Client: How can a binder cover an oily patch on a helix while also satisfying the charged side chains and exposed backbone around it? That is the problem at this site on an antitoxin.

The target sequence, possibly a single domain, is: MQVTSVSDARAGLSRIIGSFRDGSDEPVIIGSHRRPQAVLLPYDRFLALTEAGPAKIGLDRLRAQRALIERLAALSHLGDVQVYGSIARGDQTELSDVDLLVTPQTDATLFDVAQFEIDMEALLGVPVSVVSAAALNPEHDATILREAVRL

My starting minibinder, 67 residues long, is: PTAFEKFAELFEDFYEKSKDPELRERIRKMMKRLLKAHNKAQDKGTDELPEEVVEEAEAAAEEFRNN

Structure prediction before any mutation:
């Protein structure tokens, strides 16, 4: 999974817009290397993201952005994004962090997890904590495993 | 190798060897700090980390080595 270059996005712009017209929800992430710098979205998806409302982040908000979140995770060599903590329990406040659990793919590093955390903080505008399933101790972290729900 | 690459390898090694949850969290926070600085440097077209970040990383490395 790779970030689309500026020149590739330019060359394929009509095709991308056509795919949105045909019902694709898949965001096109533009930038260099593994660094997202811009994104193309269907316009109705953009309107949904800009909805006026409370700052509180809930599970429904995260699921509305599932396609983008999963693509950001894939760029960092991560998969199986799950939510745990207050949001998974439904008792989040406006001050709550977003707690995510991910599964590393082959060759994922701790810097891949950190990069995904940075990307999610930029996307959501609130603190995000990402934990790798490979780093969990099942006896110590059993609550995380029980709480976690898929996007 | 760049300064970022040297610190990244060093801090991953400290993280893998550490069993103290509080130390592991401090290492992870330093790794994130390094990555943010590296990303900003890359946006400006350079691999050089800011001097204050290098000083923080060197101090953190000394702390982590001694624990």
């Amino acid at each position: 999974m790779q970030v689309t270059s500026v020149s590739d996005a330019r060359a394929g712009l009509s095709r991308i817009i056509g795919s949105f017209r045909d019902g694709s929800d898949e965001p096109v992430i533009i930038g260099s290397h593994r660094r997202p710098q811009a994104v193309l979205l269907p316009y109705d998806r953009f309107l949904a993201l800009t909805e006026a409302g409370p700052a509180k982040i809930g599970l429904d908000r995260l699921r509305a952005q599932r396609a983008l979140i999963e693509r950001l995770a894939a760029l960092s060599h991560l998969g199986d994004v799950q939510v745990y903590g207050s949001i998974a329990r439904g008792d989040q406040t406006e001050l709550s962090d977003v707690d995510l659990l991910v599964t590393p793919q082959t060759d994922a590093t701790l810097f891949d997890v950190a990069q995904f955390e940075i990307d999610m903080e930029a996307l959501l505008g609130v603190p995000v904590s990402v934990v790798s399933a490979a780093a969990l101790n099942p006896e110590h972290d059993a609550t995380i495993l029980r709480e976690a729900v898929r996007l | 190798p760049t300064a970022f690459e040297k610190f990244a390898e060093l801090f991953e090694d400290f993280y893998e060897k550490s069993k103290d949850p509080e130390l592991r969290e401090r290492i992870r926070k330093m790794m994130k700090r390094l990555l943010k600085a590296h990303n900003k440097a890359q946006d400006k077209g350079t691999d050089e980390l800011p001097e204050e970040v290098v000083e923080e990383a060197e101090a953190a490395a000394e702390e982590f080595r001694n624990n």

Consultant: The structures here are models, so every effect on binding is predicted rather than measured. Target Leu110, Phe111, Ala114 and Ile118 form the patch, with Glu117 and Glu121 alongside. Arg35 and all residues numbered above 100 are the target's; the others we discuss are the binder's.

Client: The first trial makes Phe4Val and Ala8Ile in helix 1, where both original residues rest on target Phe111.

Consultant: The pair ranks worse than the start. Ile8 still meets Phe111, but Val4 has no steady contact, and Met31 also loses that ring. Valine may be too short, or isoleucine may shift the packing.

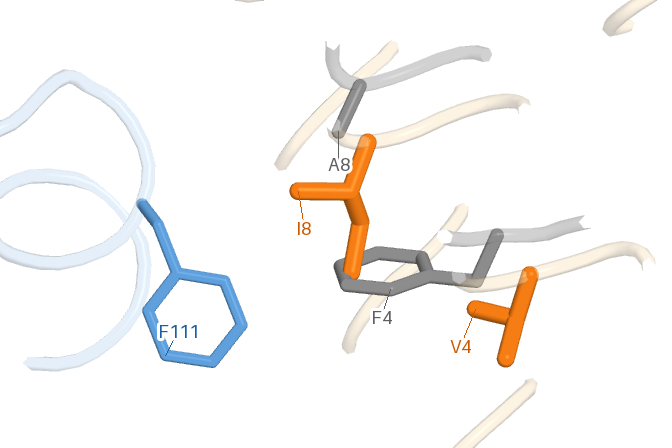
Phe4Val and Ala8Ile beside target Phe111, with old side chains gray, new ones orange and target residues blue. Throughout, dashed lines are the polar contacts of just the one model drawn; a bond that most other predictions lack is treated as absent in the text.

Client: What about Glu12Gln and Arg28Lys? Glu12 grazes Thr109, Leu110 and Phe111, while Arg28, in helix 2, forms a salt bridge with Glu117.

Consultant: The predicted effect is positive, making this the best design so far. Gln12 packs against Thr109 and hydrogen-bonds to the Leu110 backbone. Lys28 keeps the salt bridge, lies against Leu110 and bonds to the Val130 backbone. Either substitution could help by satisfying backbone groups.

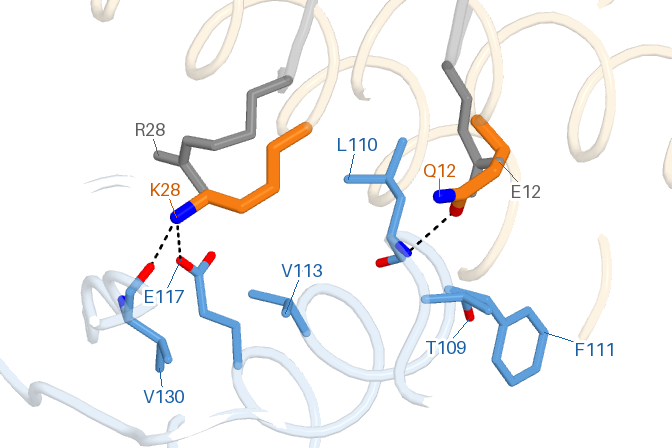
Glu12Gln and Arg28Lys among target Thr109, Leu110, Glu117 and Val130.

Client: Building on that, what does Arg24Asn do? Arg24, in helix 2, only brushes Ala135.

Consultant: It is predicted to be harmless but brings no gain, so Arg24 stays. Asn24 finds no steady partner, and there is probably little contact to lose.

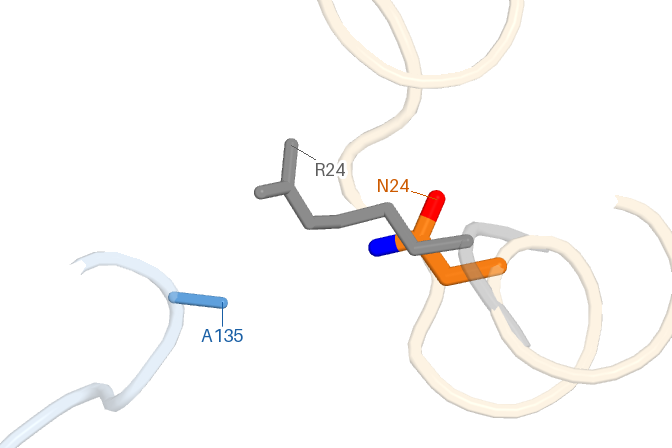
Arg24Asn near target Ala135.

Client: And Leu35Lys with Asn39His, further along helix 2? Leu35 sits among Phe111, Ala114, Gln115 and Ile118, while Asn39 touches target Arg35 and bonds to it through its own backbone.

Consultant: This ranks far worse, and the binder cannot be placed reliably on the target. A charge pushed into the oily patch is a plausible cause, though this trial cannot separate the substitutions.

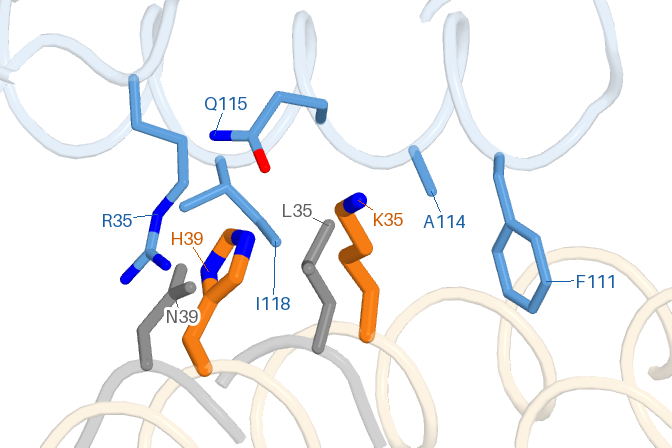
Leu35Lys and Asn39His with target Arg35, Phe111, Ala114, Gln115 and Ile118.

Client: How do Arg24Glu and Met31Glu fare? Arg24 skims Ala135, and Met31, in helix 2, covers Leu110, Phe111 and Ala114.

Consultant: They are expected to reduce affinity sharply, and no dependable bound arrangement emerges. I suspect the cost of stripping water from Glu31 against nonpolar residues, but Glu24 may contribute.

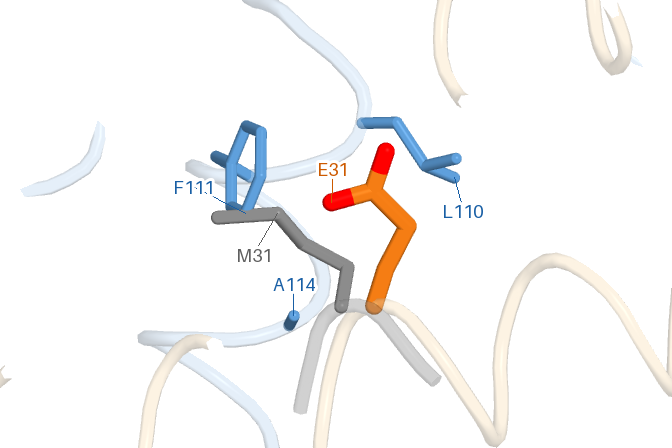
Met31Glu with target Leu110, Phe111 and Ala114.

Client: Consider Lys28Ala and Lys36Ala. Lys28 engages Leu110, Glu117 and Val130, and Lys36 leans on Ile118.

Consultant: The predicted effect is negative. Ala28 hardly reaches Leu110, and Ala36 hardly reaches Ile118. Lysine offers a long hydrocarbon stem for packing and a charged tip for polar bonds, so shortening it probably sacrifices both.

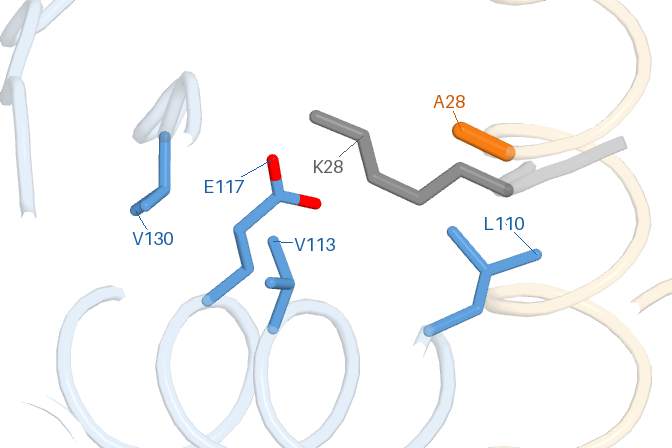
Lys28Ala with target Leu110, Val113, Glu117 and Val130.

Client: What about Tyr15Leu alone? This helix 1 tyrosine lies against Leu110.

Consultant: It is predicted to be very harmful. Leu15 still touches Leu110, but Gln12 loses its Thr109 contact and its bond to the Leu110 backbone. The larger ring may hold helix 1 in position for those interactions.

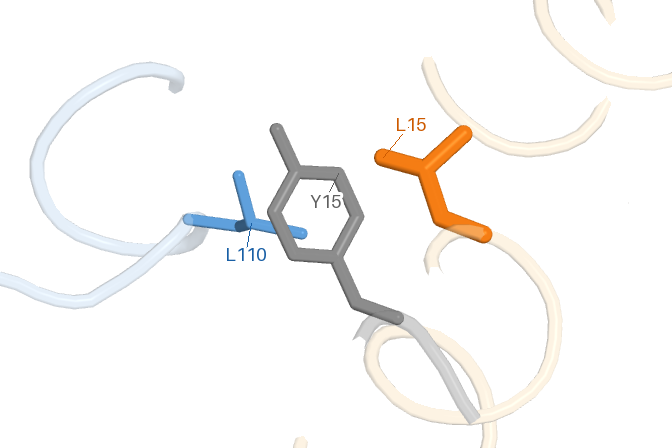
Tyr15Leu beside target Leu110.

Client: And Leu35Glu, at the leucine nestled among Phe111, Ala114, Gln115 and Ile118?

Consultant: That ranks far worse, with no trustworthy placement of the binder. This time position 35 is responsible by itself. Together with the lysine result, it suggests that this mostly nonpolar spot rejects either charge.

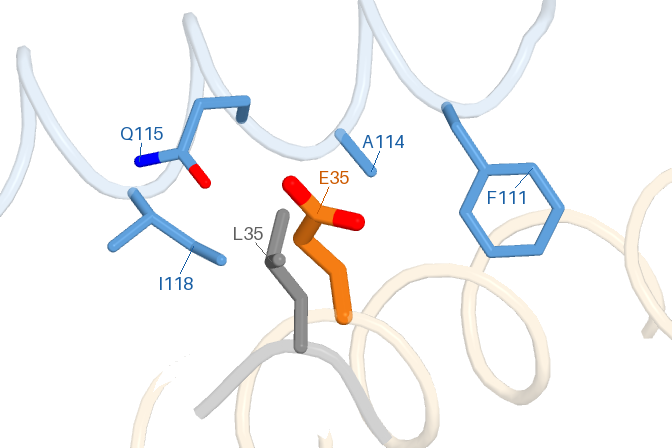
Leu35Glu with target Phe111, Ala114, Gln115 and Ile118.

Client: What does Asn39His do by itself, given that Asn39 contacts target Arg35?

Consultant: It is expected to enhance affinity and joins the best design so far. His39 trades the Arg35 contacts for a hydrogen bond to Gln115, perhaps because its ring reaches that amide more comfortably. This points to Leu35Lys as the trouble in the earlier pair.

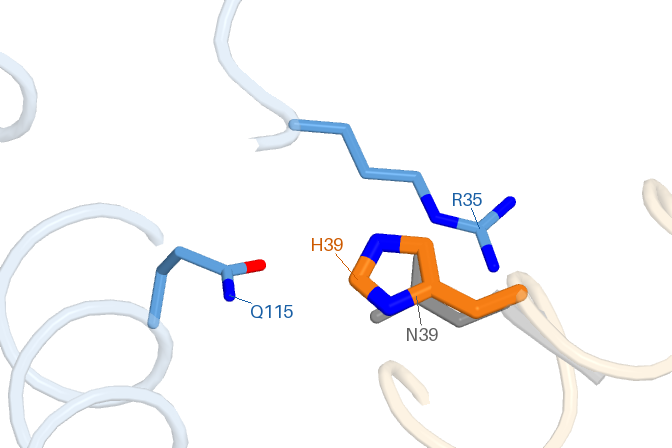
Asn39His with target Arg35 and Gln115.

Client: Next are Phe4Leu and Met31Gln. Phe4 touches Phe111, and Met31 spans Leu110, Phe111 and Ala114.

Consultant: The design ranks about the same, and neither is kept. Both replacements retain those partners, while Lys36 gains a salt bridge to Glu121 and Gln42 a hydrogen bond to target Arg35. Uncharged side chains with enough reach seem acceptable at both positions.

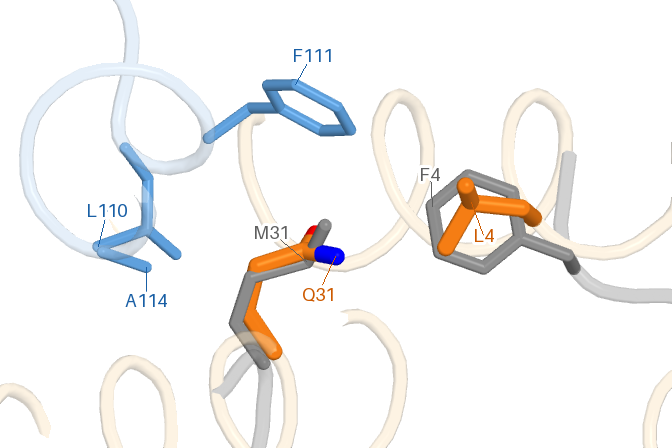
Phe4Leu and Met31Gln with target Leu110, Phe111 and Ala114.

Client: How about Arg24Glu with Lys28Arg? Arg24 now rests on Ala135, and Lys28 contacts Leu110, Glu117 and the Val130 backbone.

Consultant: The predicted effect is strongly negative. Glu24 only grazes Ala135, and Arg28 keeps Leu110 but loses Glu117 and Val130. Those missing polar bonds may explain the drop, although either substitution could contribute.

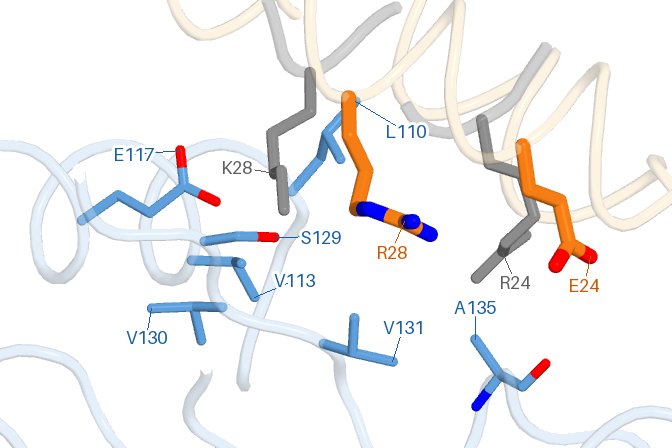
Arg24Glu and Lys28Arg with target Leu110, Glu117, Val130 and Ala135.

Client: And Gln12Asn with Lys32Val? Gln12 meets Thr109 and the Leu110 backbone. Lys32, in helix 2, lies over Ala114 and Ile118 and forms salt bridges with Glu117 and Glu121.

Consultant: This ranks far better and becomes the best design so far. Asn12 keeps the glutamine's contacts and adds packing against Leu110. Val32 gives up the salt bridges but still covers Ala114 and Ile118. Elsewhere, Tyr15 bonds to the Ser132 backbone, Arg24 meets Val131 and Glu25 bonds to Ser129. The shorter side chains may let the binder settle against that strand, but neither can be credited alone.

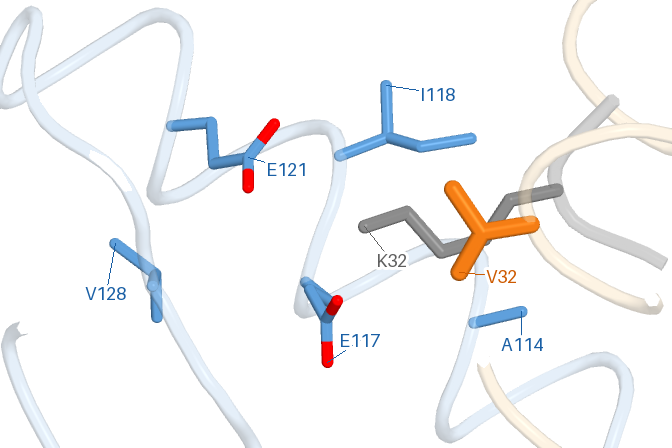
Lys32Val with target Ala114, Glu117, Ile118 and Glu121.

Client: From there, what about Phe11Ile and Lys29Asn? Phe11, in helix 1, brushes Leu110, and Lys29, in helix 2, pairs with Glu117.

Consultant: Together they are predicted to be harmful. Ile11 remains peripheral, Asn29 loses the salt bridge, and Asn12 packing and the Tyr15 hydrogen bond disappear. The lost charge or a shift in helix 1 could be responsible.

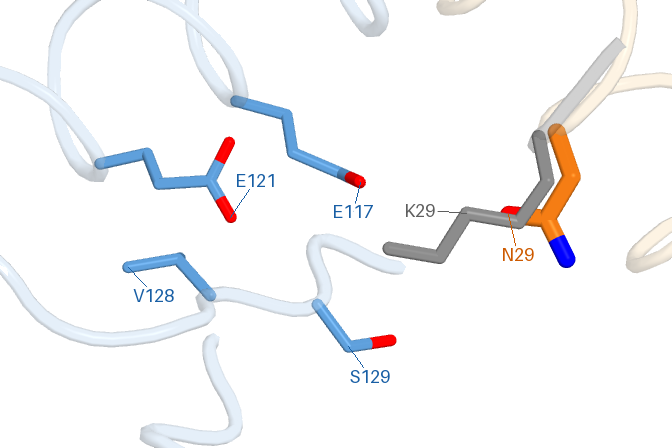
Lys29Asn with target Glu117, Glu121, Val128 and Ser129.

Client: Take Tyr15Ile and Glu25Trp. Tyr15 touches Leu110 and Ala135 and bonds to the Ser132 backbone, while Glu25, in helix 2, bonds to Ser129.

Consultant: They are expected to reduce affinity greatly. Ile15 retains only Leu110, and Trp25 scarcely meets Ser129, so the hydrogen bonds are gone. As with leucine, an aliphatic side chain seems a poor substitute for tyrosine, though tryptophan may share the blame.

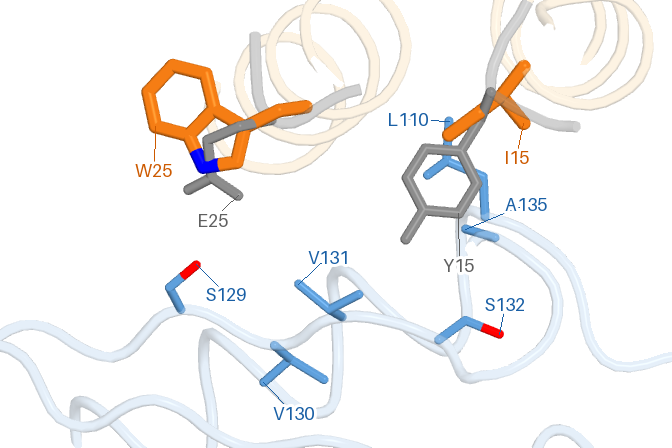
Tyr15Ile and Glu25Trp with target Leu110, Ser129, Ser132 and Ala135.

Client: What of Pro21Ala and Lys29Ile? Pro21, early in helix 2, rests against His140, and Lys29 has its salt bridge to Glu117.

Consultant: The pair ranks worse. Ala21 merely skims Asp141, Ile29 has no steady partner, and Arg24 loses Val131 and a salt bridge to Asp141. Both trials that remove Lys29 suggest its charge is useful, but neither isolates it.

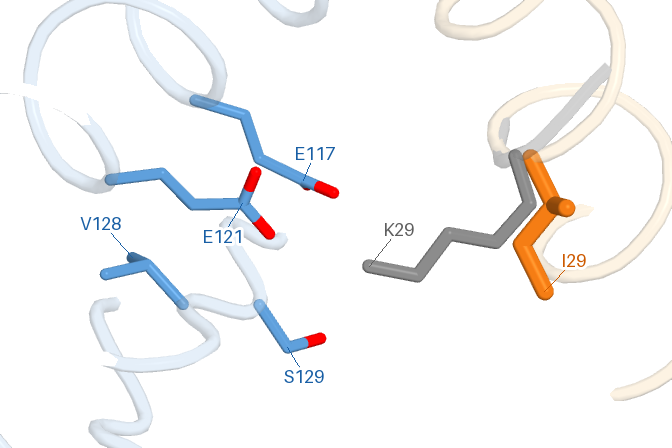
Lys29Ile with target Glu117, Glu121, Val128 and Ser129.

Client: And Lys36Gly with Asp43Met, both in helix 2? Lys36 touches Ile118 and pairs with Glu121, while Asp43 pairs with target Arg35.

Consultant: These are predicted to be very harmful. Gly36 hardly touches Ile118, and Met43 makes no lasting contact. Losing the salt bridges probably matters, and flexible glycine may also weaken the helix.

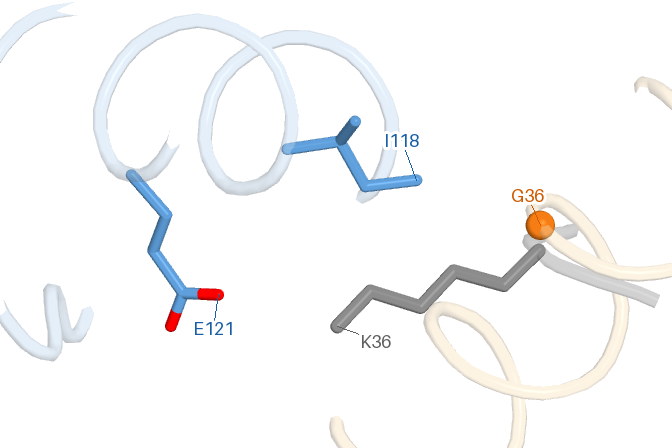
Lys36Gly with target Ile118 and Glu121.

Client: How does Pro21Ala fare with Glu25Phe? The original residues contact His140 and Ser129, respectively.

Consultant: The predicted effect is negative. Ala21 loses His140, Phe25 only brushes Ser129, and Arg24 leaves Val131. A phenyl ring cannot replace the hydrogen bond to serine, although the missing proline could matter as much.

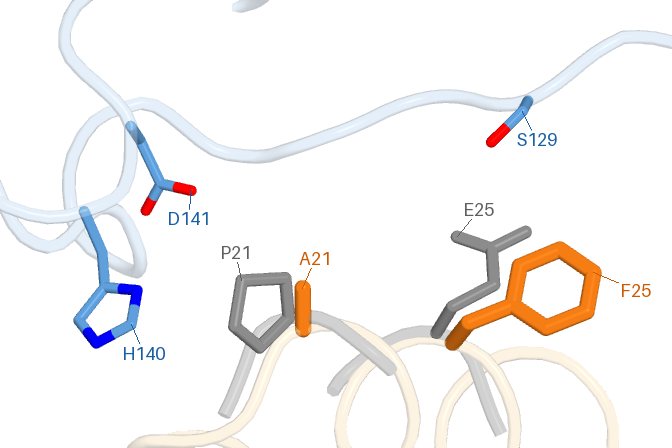
Pro21Ala and Glu25Phe with target Ser129, His140 and Asp141.

Client: What about Lys28Arg alone? Lys28 now lies against Leu110 and Glu117, pairs with that glutamate, and bonds to Ser129 and the Val130 backbone.

Consultant: It ranks far worse. Arg28 keeps most of those interactions, but Lys29 loses its salt bridge, Glu25 its bond to Ser129, and Arg24 its contact with Val131. Arginine's broader tip probably displaces its neighbors despite carrying the same charge.

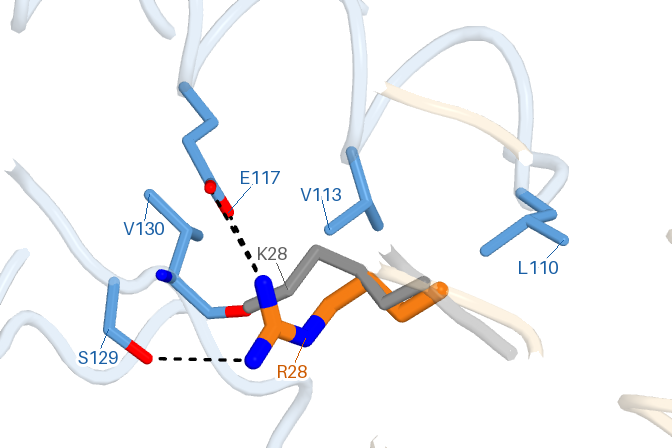
Lys28Arg with target Leu110, Glu117, Ser129 and Val130.

Client: Which design is best overall?

Consultant: The one carrying Glu12Asn, Arg28Lys, Lys32Val and Asn39His. It ranks far better than the start, and its interface is predicted with confidence.

Its sequence is: PTAFEKFAELFNDFYEKSKDPELRERIKKMMVRLLKAHHKAQDKGTDELPEEVVEEAEAAAEEFRNN

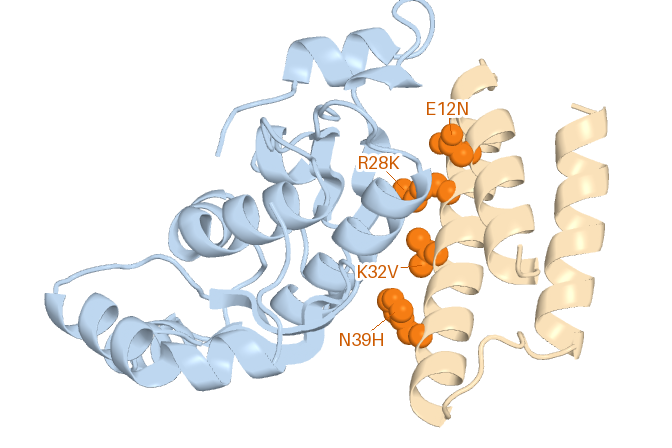
The final complex, with the target pale blue, the binder pale orange and side chains that differ from the start as orange spheres.

Client: So what does this target want from a binder?

Consultant: The predictions favor an uncharged center, with binder Leu35, Met31, Val32 and Phe4 covering target Leu110, Phe111, Ala114 and Ile118. Beside it, they favor side chains that bond to the target's backbone: Asn12 to Leu110, Tyr15 to Ser132 and Lys28 to Val130. His39 adds a hydrogen bond to Gln115. Single substitutions give the clearest support for Tyr15, Lys28, Leu35 and His39.

Around the rim, where the evidence comes mostly from paired substitutions, they favor complementary partners: Lys29 for Glu117, Lys36 for Glu121, Arg24 for Asp141, Glu25 for Ser129 and Asp43 for target Arg35, with Pro21 against His140. They disfavor charge at position 35 and probably 31, aliphatic replacements for Tyr15, arginine at 28, bulky aromatics at 25, and removing the rim's salt bridges.